Mutating a minibinder against a Planctomycetaceae nucleotidyltransferase

The starting design was a helical minibinder of 84 residues, modelled against the strands and neighboring loops of a nucleotidyltransferase family protein from a Planctomycetaceae bacterium. Every structure and every effect on binding described here came from computational prediction, and none was measured.

Target sequence: MSTGRHKRNGGVVDLLKEALGIAKALEDAGIHYAFCGAIALAIHGYPRATKDIDILIAQDDLQSVRKILASLAYDLEAGIIPFDLGTTKERRIFRTSEAEGRSLITIDLMLVSEVFDRIWQDRELYEINAIQLQVVSRQGLIEMKKIAGRKQDWADIEALESTESNE

Starting binder sequence: DDEDRAIARAAIRYVVEDQSDDDLRRALRNKEAARAFGENAFEFFRRTLGPEADFKRFKRALRALLDEPLSDEIRELIEYLLDQ

The predicted pose of the binder on its target:
């Protein structure tokens, strides 16, 4: 019995299914993107629990992607959130979530800027369950985590750098 | 009330998630960013409680949050919002 949309009840959420649904919608609309963060980490061999989906998009596509995500029930918008504002690592995300009761699935749209130019250009195509998925490269993911620099990011970098055949 | 305060707390946490104290300090010096944080937190509050939750009710909930232990940066954000 197919119940592809799950209830928000505090249990484990299958984010890969959500990510594949988003990827299909973006591909169908001809929108360029790249998964990063925990989804990219899982694709590069290091899955871990997360409630966030992180996606690089071009700044000019923001309004189109907002509409697409809203049609998929991601319509609780936190808007533009700056990180490292005023520094050479300055970057912006647009945050939106599925607004269902007790738990959220959050999408952070990382807006491509000079900081992300190389990472954006080097994105790679994968296919999972007959769905095309654009993903930052292993090196691109390492660079994004170095920019963010949180404790978990350094652990992820160590894991990514310790394997050469996981591509 | 206690529910309003809890939802205001969730709203603030949602819009500042993953921000370091330095991130918040930098953003608070940018009036456009600070206003955006406030507008988005209020939208979270209103969407959660329903259309009758107005900005005045949100500000009352924010005042109640000031009684809680908060980082200096979160306190400054709330105080900024209360001045709007």
């Amino acid at each position: 019995m197919s119940t592809g949309r799950h209830k928000r009840n505090g249990g484990v959420v299958d984010l890969l299914k959500e990510a594949l649904g988003i990827a299909k919608a973006l591909e169908d609309a001809g929108i360029h993107y790249a998964f990063c963060g925990a989804i990219a980490l899982a694709i590069h061999g290091y899955p871990r629990a997360t409630k966030d989906i992180d996606i690089l998009i071009a700044q000019d596509d923001l309004q189109s992607v907002r509409k697409i995500l809203a049609s998929l029930a991601y319509d609780l918008e936190a808007g533009i959130i700056p990180f490292d504002l005023g520094t050479t690592k300055e970057r912006r995300i647009f945050r939106t979530s599925e607004a269902e009761g007790r738990s959220l699935i959050t999408i952070d749209l990382m807006l491509v800027s000079e900081v992300f130019d190389r990472i954006w250009q080097d994105r790679e195509l994968y296919e999972i369950n007959a769905i095309q998925l654009q993903v930052v490269s292993r090196q691109g993911l390492i660079e994004m985590k170095k920019i963010a620099g949180r404790k978990q990011d350094w652990a992820d970098i160590e894991a990514l750098e310790s394997t050469e055949s996981n591509e | 009330d206690d529910e309003d305060r809890a939802i205001a707390r969730a709203a603030i946490r949602y819009v500042v998630e993953d921000q370091s104290d330095d991130d918040l300090r930098r953003a608070l010096r940018n009036k456009e960013a600070a206003r955006a944080f406030g507008e988005n937190a209020f939208e979270f509050f209103r969407r959660t409680l329903g259309p009758e939750a107005d900005f005045k009710r949100f500000k009352r909930a924010l005042r109640a949050l000031l009684d809680e232990p908060l980082s200096d940066e979160i306190r400054e954000l709330i105080e900024y919002l209360l001045d709007q």

The binder lay along the target's stretch from Asp75 to Thr87. Its first helix placed Tyr14 and Val15 against the target's Ala78, and the following loop brought Glu17, Asp18 and Gln19 toward the target's Arg95 and Phe83. From the second helix, Asp23 and Arg26 met the loop around the target's Asp84. From the third, Phe37, Asn40, Phe44 and Arg47 ran from the target's Pro82 back to Asp75.

Each trial mutated the best design so far, called the working design, and was compared with it.

Trial 1. The E39R change seemed to do nothing to predicted binding. Neither glutamate nor arginine at this position in the binder's third helix kept a steady contact with the target. Even a charge reversal can pass unnoticed when the side chain has no partner. The working design kept Glu39.

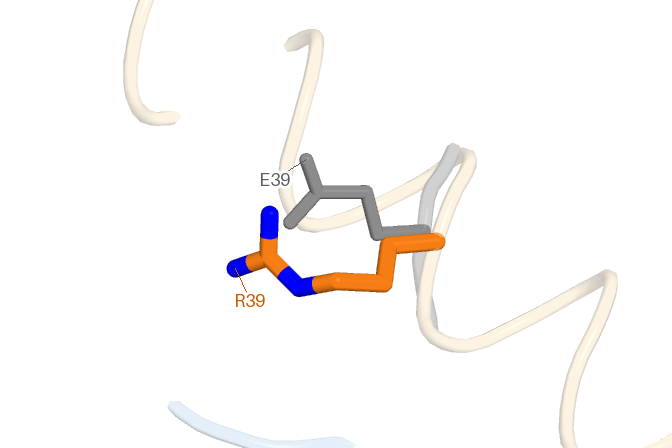
E39R, with no target residue near enough to draw; close-ups show the old side chain in gray, the new one in orange and any target residues in blue. Here and below, any dashes link polar atoms that lie close in one sampled model; the description keeps to bonds found in a majority of the models.

Trial 2. Applied to the working design, D23E was predicted to disfavor binding. The binder's Asp23 had rested against the target's Phe83 and hydrogen-bonded to the backbone of Asp84, despite their shared negative charge. Glutamate, one carbon longer, lost both contacts while staying near that charge. Elsewhere, the binder's Tyr14, Gln19 and Arg47 each lost a contact. Aspartate's shorter reach apparently suited this spot, and it was retained.

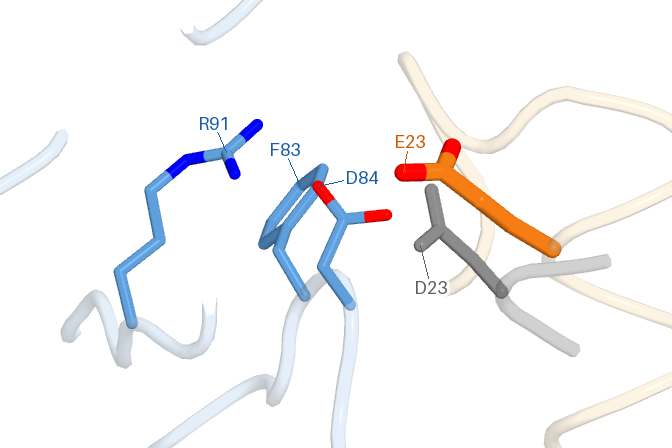
D23E beside the target's Phe83, Asp84 and Arg91.

Trial 3. With Q19E, predicted binding suffered greatly. The binder's Gln19 had lain against the target's Ile81 and Phe83 and hydrogen-bonded to the backbone of Pro82. The variant could not be placed reliably, so its contacts were unknown. Glutamate has nearly the same shape, but it cannot donate a hydrogen bond to a backbone carbonyl, and it would bring a charge against hydrophobic neighbors. Either could explain the loss, and Gln19 stayed.

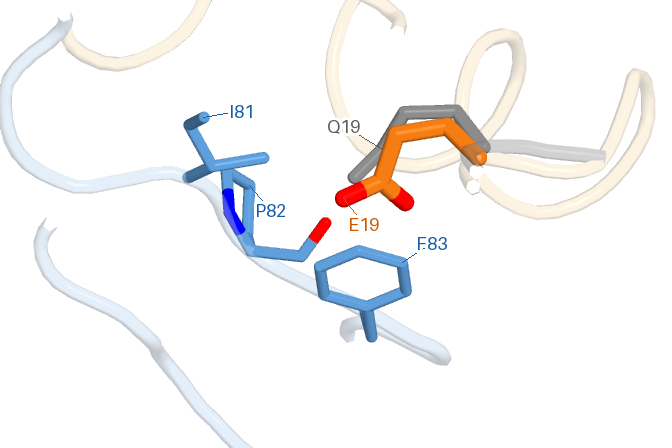
Q19E, overlaid on the earlier design's pose, with the target's Ile81, Pro82 and Phe83.

Trial 4. In the model, R47Q appeared to be neutral. The binder's Arg47 had formed a salt bridge and a backbone hydrogen bond with the target's Asp75, and leaned on Leu76. Glutamine gave up Asp75, kept Leu76 and bonded to the backbone of Glu77. The binder's Ala36 and Asn40 also gained contacts, while Gln19 slipped off the target's Ile81. These exchanges may have balanced out, and the working design kept Arg47.

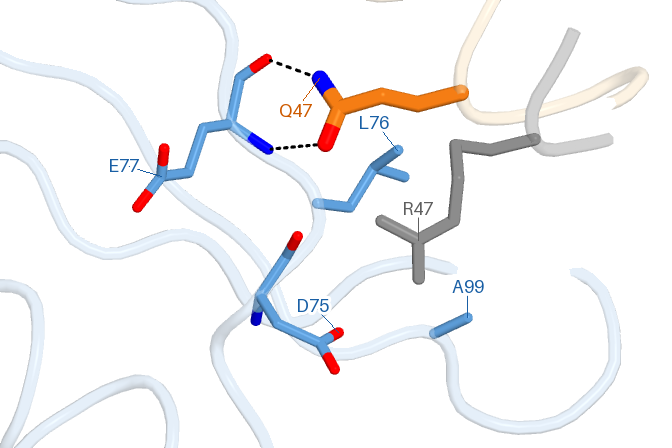
R47Q near the target's Asp75, Leu76, Glu77 and Ala99.

Trial 5. The Y14W variant was predicted to bind the target worse and was dropped. The binder's Tyr14 had nestled among the target's Ala78, Arg95, Ser97 and Leu104. It hydrogen-bonded to the Ser97 side chain and the backbones of Leu76 and Ser97, while its own backbone bonded to Arg95. No dependable arrangement emerged for tryptophan. Its larger ring system, which lacks a hydroxyl, probably could not reproduce that combination of fit and bonding.

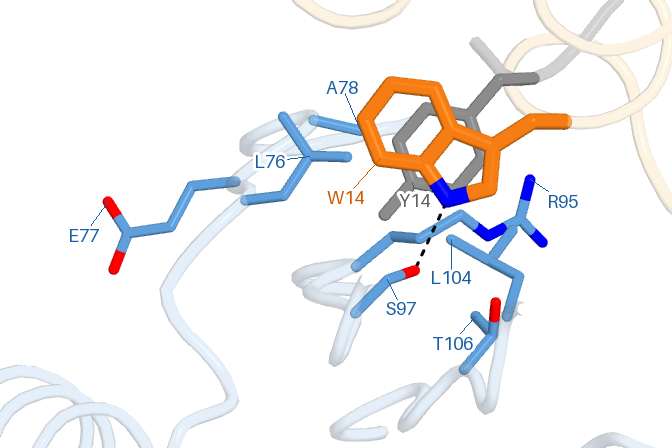
Y14W among the target's Leu76, Ala78, Arg95, Ser97 and Leu104.

Trial 6. The D18S change seemed to hurt predicted binding. The binder's Asp18 had touched the target's Phe83 and formed salt bridges with Arg95 and Arg150, though it also lay near the acidic Asp52 and Asp108. Serine kept only Phe83, and the binder's Gln19, Arg26 and Phe37 each lost a contact too. The decline could have reflected this wider loosening, or the loss of charge pairing in this particular loop sequence. Asp18 was retained.

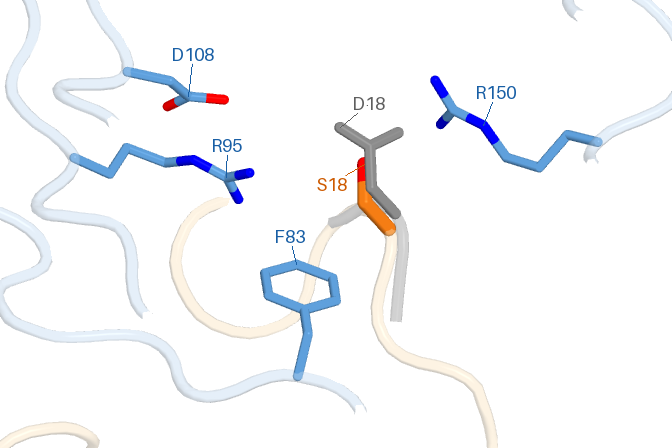
D18S with the target's Phe83, Arg95, Asp108 and Arg150.

Trial 7. Applied to the working design, R26N strongly disfavored binding in the prediction. From the binder's second helix, Arg26 had formed a salt bridge with the target's Asp84 and lain along Leu85 and Thr87. The variant's position on the target was uncertain. Asparagine is short and neutral, so it probably supplied neither the charge nor the reach that this loop called for. Arg26 stayed.

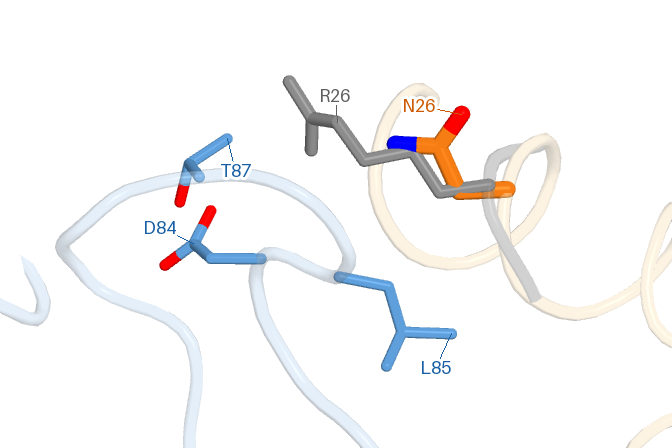
R26N facing the target's Asp84, Leu85 and Thr87.

Trial 8. With Y14N, predicted binding suffered severely, and the complex could not be modelled with confidence. Asparagine can form hydrogen bonds, but it is too short to stand in for a tyrosine ring spanning the target's Ala78, Arg95, Ser97 and Leu104. Together with the tryptophan result, this suggested that the site needed both a ring and a well-placed polar tip. The working design kept Tyr14.

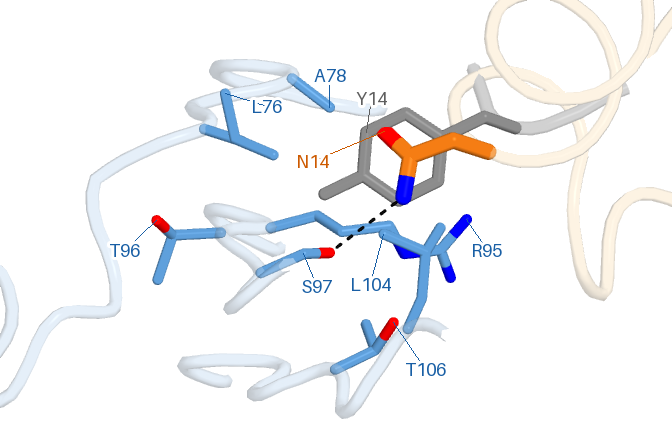
Y14N among the target's Leu76, Ala78, Arg95, Ser97 and Leu104.

Trial 9. In the model, D18F appeared to compromise binding badly. No trustworthy placement was found to compare with aspartate's contacts to the target's Phe83, Arg95 and Arg150. A bulky hydrophobic ring may have crowded the binder's loop or fitted poorly among so many charged target side chains, which would explain why it fared worse than serine. It was discarded.

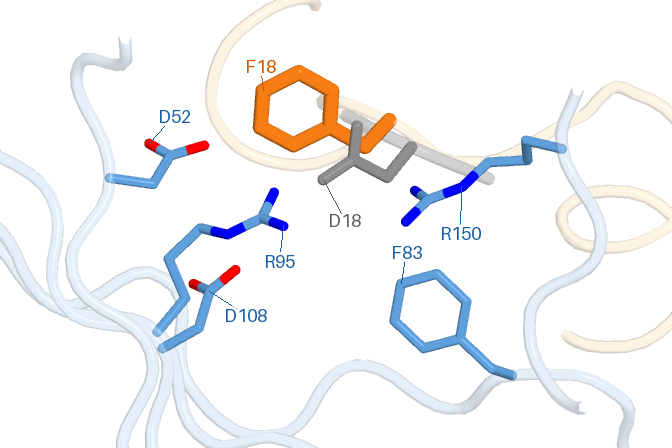
D18F surrounded by the target's Asp52, Phe83, Arg95, Asp108 and Arg150.

Trial 10. The A33N variant was predicted to bind less well and was set aside. Ala33, in the binder's third helix, had only grazed the target's Pro82, and asparagine made no lasting contact. The binder's Phe37 also lost the target's Ile81, and Glu17 lost its backbone bond to Arg95. The local contacts explained little, although asparagine suits helices less well than alanine and may have shifted this one.

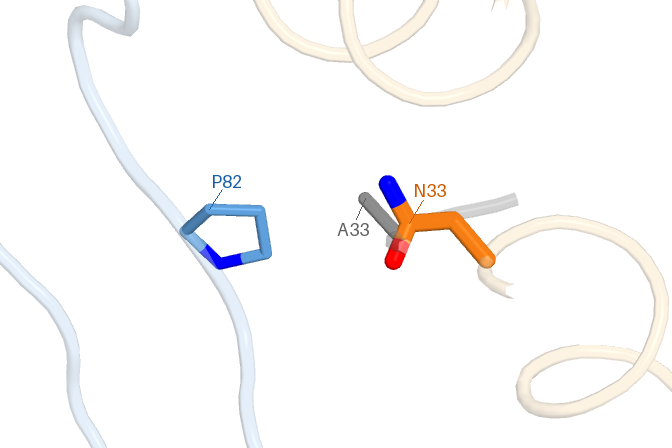
A33N next to the target's Pro82.

Trial 11. The V15A change seemed to hurt predicted binding greatly. Val15, in the binder's first helix, had sat against the target's Ala78, and the alanine variant found no convincing placement. Removing two methyl groups may have left a gap at the interface or weakened support for the neighboring Tyr14. A modest-looking contact can evidently matter, and Val15 was kept.

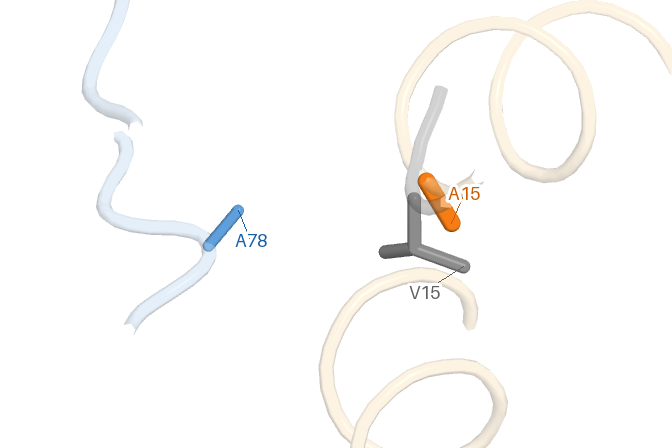
V15A opposite the target's Ala78.

Trial 12. Applied to the working design, V15F was also predicted to disfavor binding strongly, again leaving the binder's position unresolved. Phenylalanine preserved the hydrophobic character but added considerable bulk opposite the target's Ala78. Since both a smaller and a larger side chain fared poorly, the space seemed closely matched to valine, which stayed.

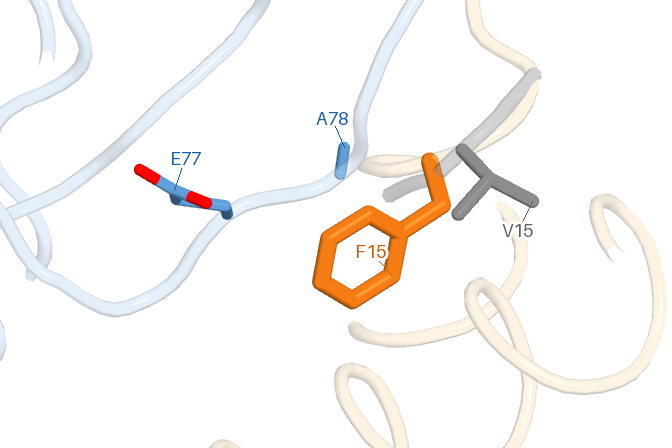
V15F beside the target's Glu77 and Ala78.

Trial 13. With E17K, predicted binding improved greatly. In the binder's loop, Glu17 had placed a negative charge near the target's Asp52. Lysine turned that likely repulsion into a salt bridge, kept the backbone hydrogen bond to the target's Arg95 and also settled against that residue. Its positive charge now lay near the arginine's, but the new pairing and packing apparently outweighed the cost. E17K entered the working design.

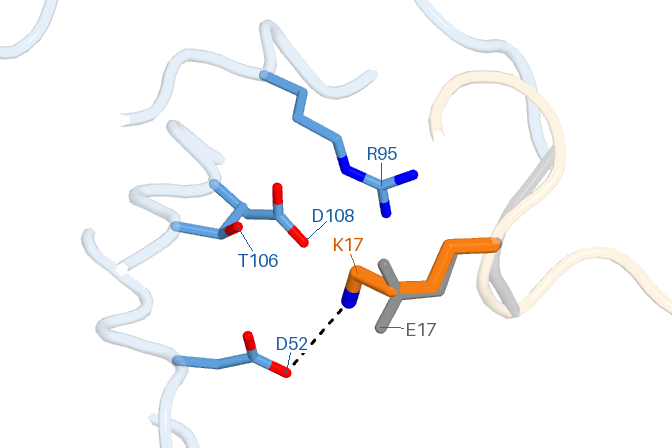
E17K with the target's Asp52, Arg95, Thr106 and Asp108.

Trial 14. In the model, F44V appeared to boost binding. Phe44, in the binder's third helix, had pressed on the target's Leu76, whereas valine merely brushed Leu76, Glu77 and Ala78. Meanwhile, the binder's Tyr14 gained packing against Leu76. Removing the large ring may have let the tyrosine seat more fully, so shrinking one side chain could benefit another. The working design now carried E17K/F44V.

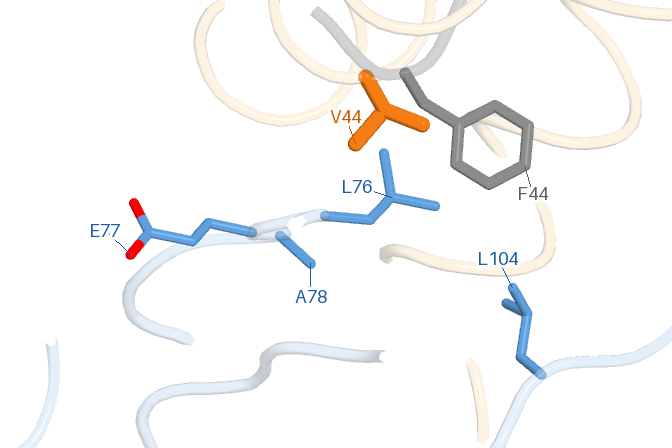
F44V near the target's Leu76, Glu77, Ala78 and Leu104.

Trial 15. The N40Y variant was predicted to bind far worse and was dropped. In the working design, the binder's Asn40 touched the target's Ala78 and hydrogen-bonded to the backbones of Ala78 and Ile80. Tyrosine lay against Ala78 and Gly79 but made neither bond, and the binder's Tyr14 lost its packing with Leu76. This exposed strand backbone seemed better served by a compact amide than by a large ring.

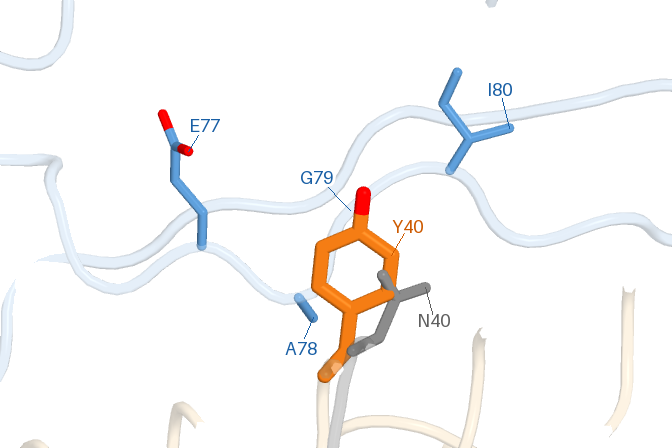
N40Y along the target's Glu77, Ala78, Gly79 and Ile80.

Trial 16. The R47K change seemed to make no difference to predicted binding. Lysine preserved the salt bridge to the target's Asp75, lost arginine's hydrogen bond to that residue's backbone and picked up contact with Leu76. Glutamine had also been tolerated, so this end of the binder's third helix appeared to accept several long polar side chains, charged or not. Arg47 remained.

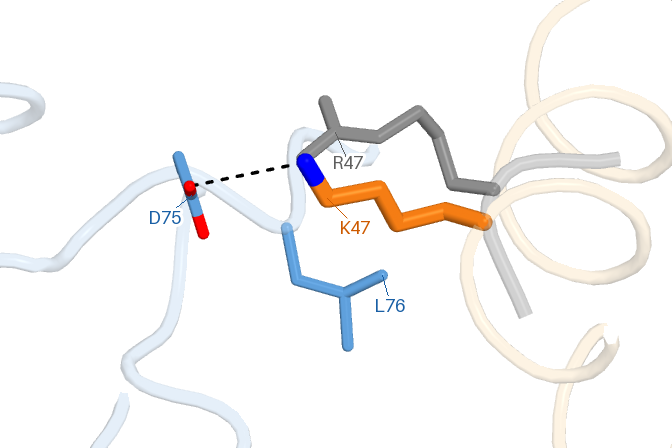
R47K beside the target's Asp75 and Leu76.

Trial 17. Applied to the E17K/F44V working design, Y14N once more strongly disfavored predicted binding. This time the contacts could be examined. Asparagine kept hydrogen bonds with the target's Arg95 and Ser97 and still touched Leu104, but it lost the bonds to the Leu76 and Ser97 backbones and most of the ring's packing. The binder's Gln19 also lost the target's Ile81. New contacts from the binder's Lys17 to Asp108 and from Val44 to Ala78 evidently did not compensate, and Tyr14 stayed.

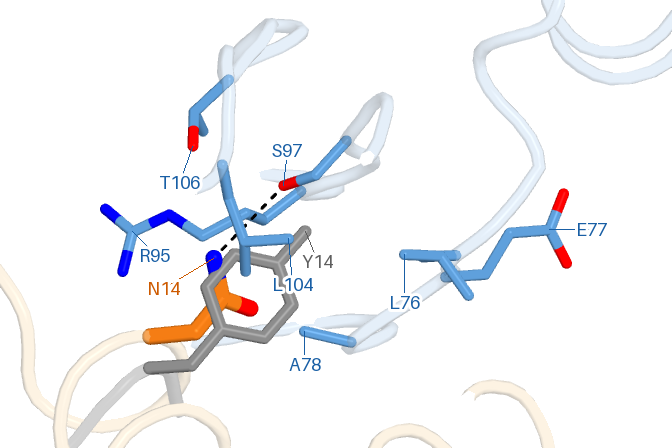
Y14N in the E17K/F44V design, with the target's Leu76, Ala78, Arg95, Ser97 and Leu104.

Trial 18. With D18G, predicted binding was essentially unaffected. Glycine gave up the salt bridges to the target's Arg95 and Arg150, and only skimmed Phe83 and Arg150. It also removed a negative charge near Asp52 and Asp108, and the binder's Lys17 no longer lay close to the charge of Arg95. Lost attractions and relieved repulsions may have cancelled. The salt bridges were therefore dispensable here, although serine had been tested before E17K/F44V and could not be compared directly. Asp18 was kept.

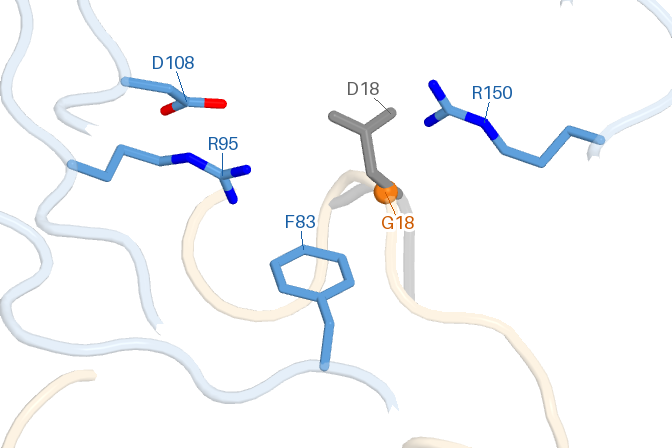
D18G with the target's Phe83, Arg95, Asp108 and Arg150.

The best design overall carried E17K/F44V. It was predicted to bind far better than the starting design, with a confidently modelled interface.

Final binder sequence: DDEDRAIARAAIRYVVKDQSDDDLRRALRNKEAARAFGENAFEVFRRTLGPEADFKRFKRALRALLDEPLSDEIRELIEYLLDQ

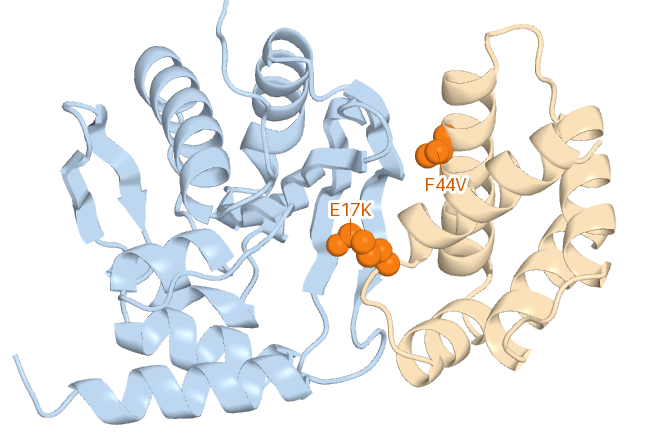
The final complex, with the target in pale blue, the binder in pale orange and the side chains of the E17K/F44V mutations as orange spheres.

Against this target, the predictions favored a binder anchored by Tyr14, combining a ring against the target's Leu76, Ala78 and Leu104 with hydrogen bonds to Leu76 and Ser97. They favored a valine-sized side chain at binder position 15, and valine over phenylalanine at 44. Charge worked best when matched locally, with Lys17 facing the target's Asp52 and Arg26 facing Asp84. The target's exposed backbone was best met by polar side chains of the right length: a neutral Gln19, a short Asp23 and a compact Asn40. The binder's Phe37 and Asn30 also contacted the target but were never varied.

Binder positions 39 and 47 tolerated the replacements tried, and position 18 accepted glycine once E17K/F44V was in place. The predictions argued against an acid at 17 or 19, a longer acid at 23, large rings at 15, 18 or 40, and shortening the side chains at 14, 15 or 26. Tryptophan at 14, asparagine at 33 and, in the starting design, serine at 18 were also disfavored.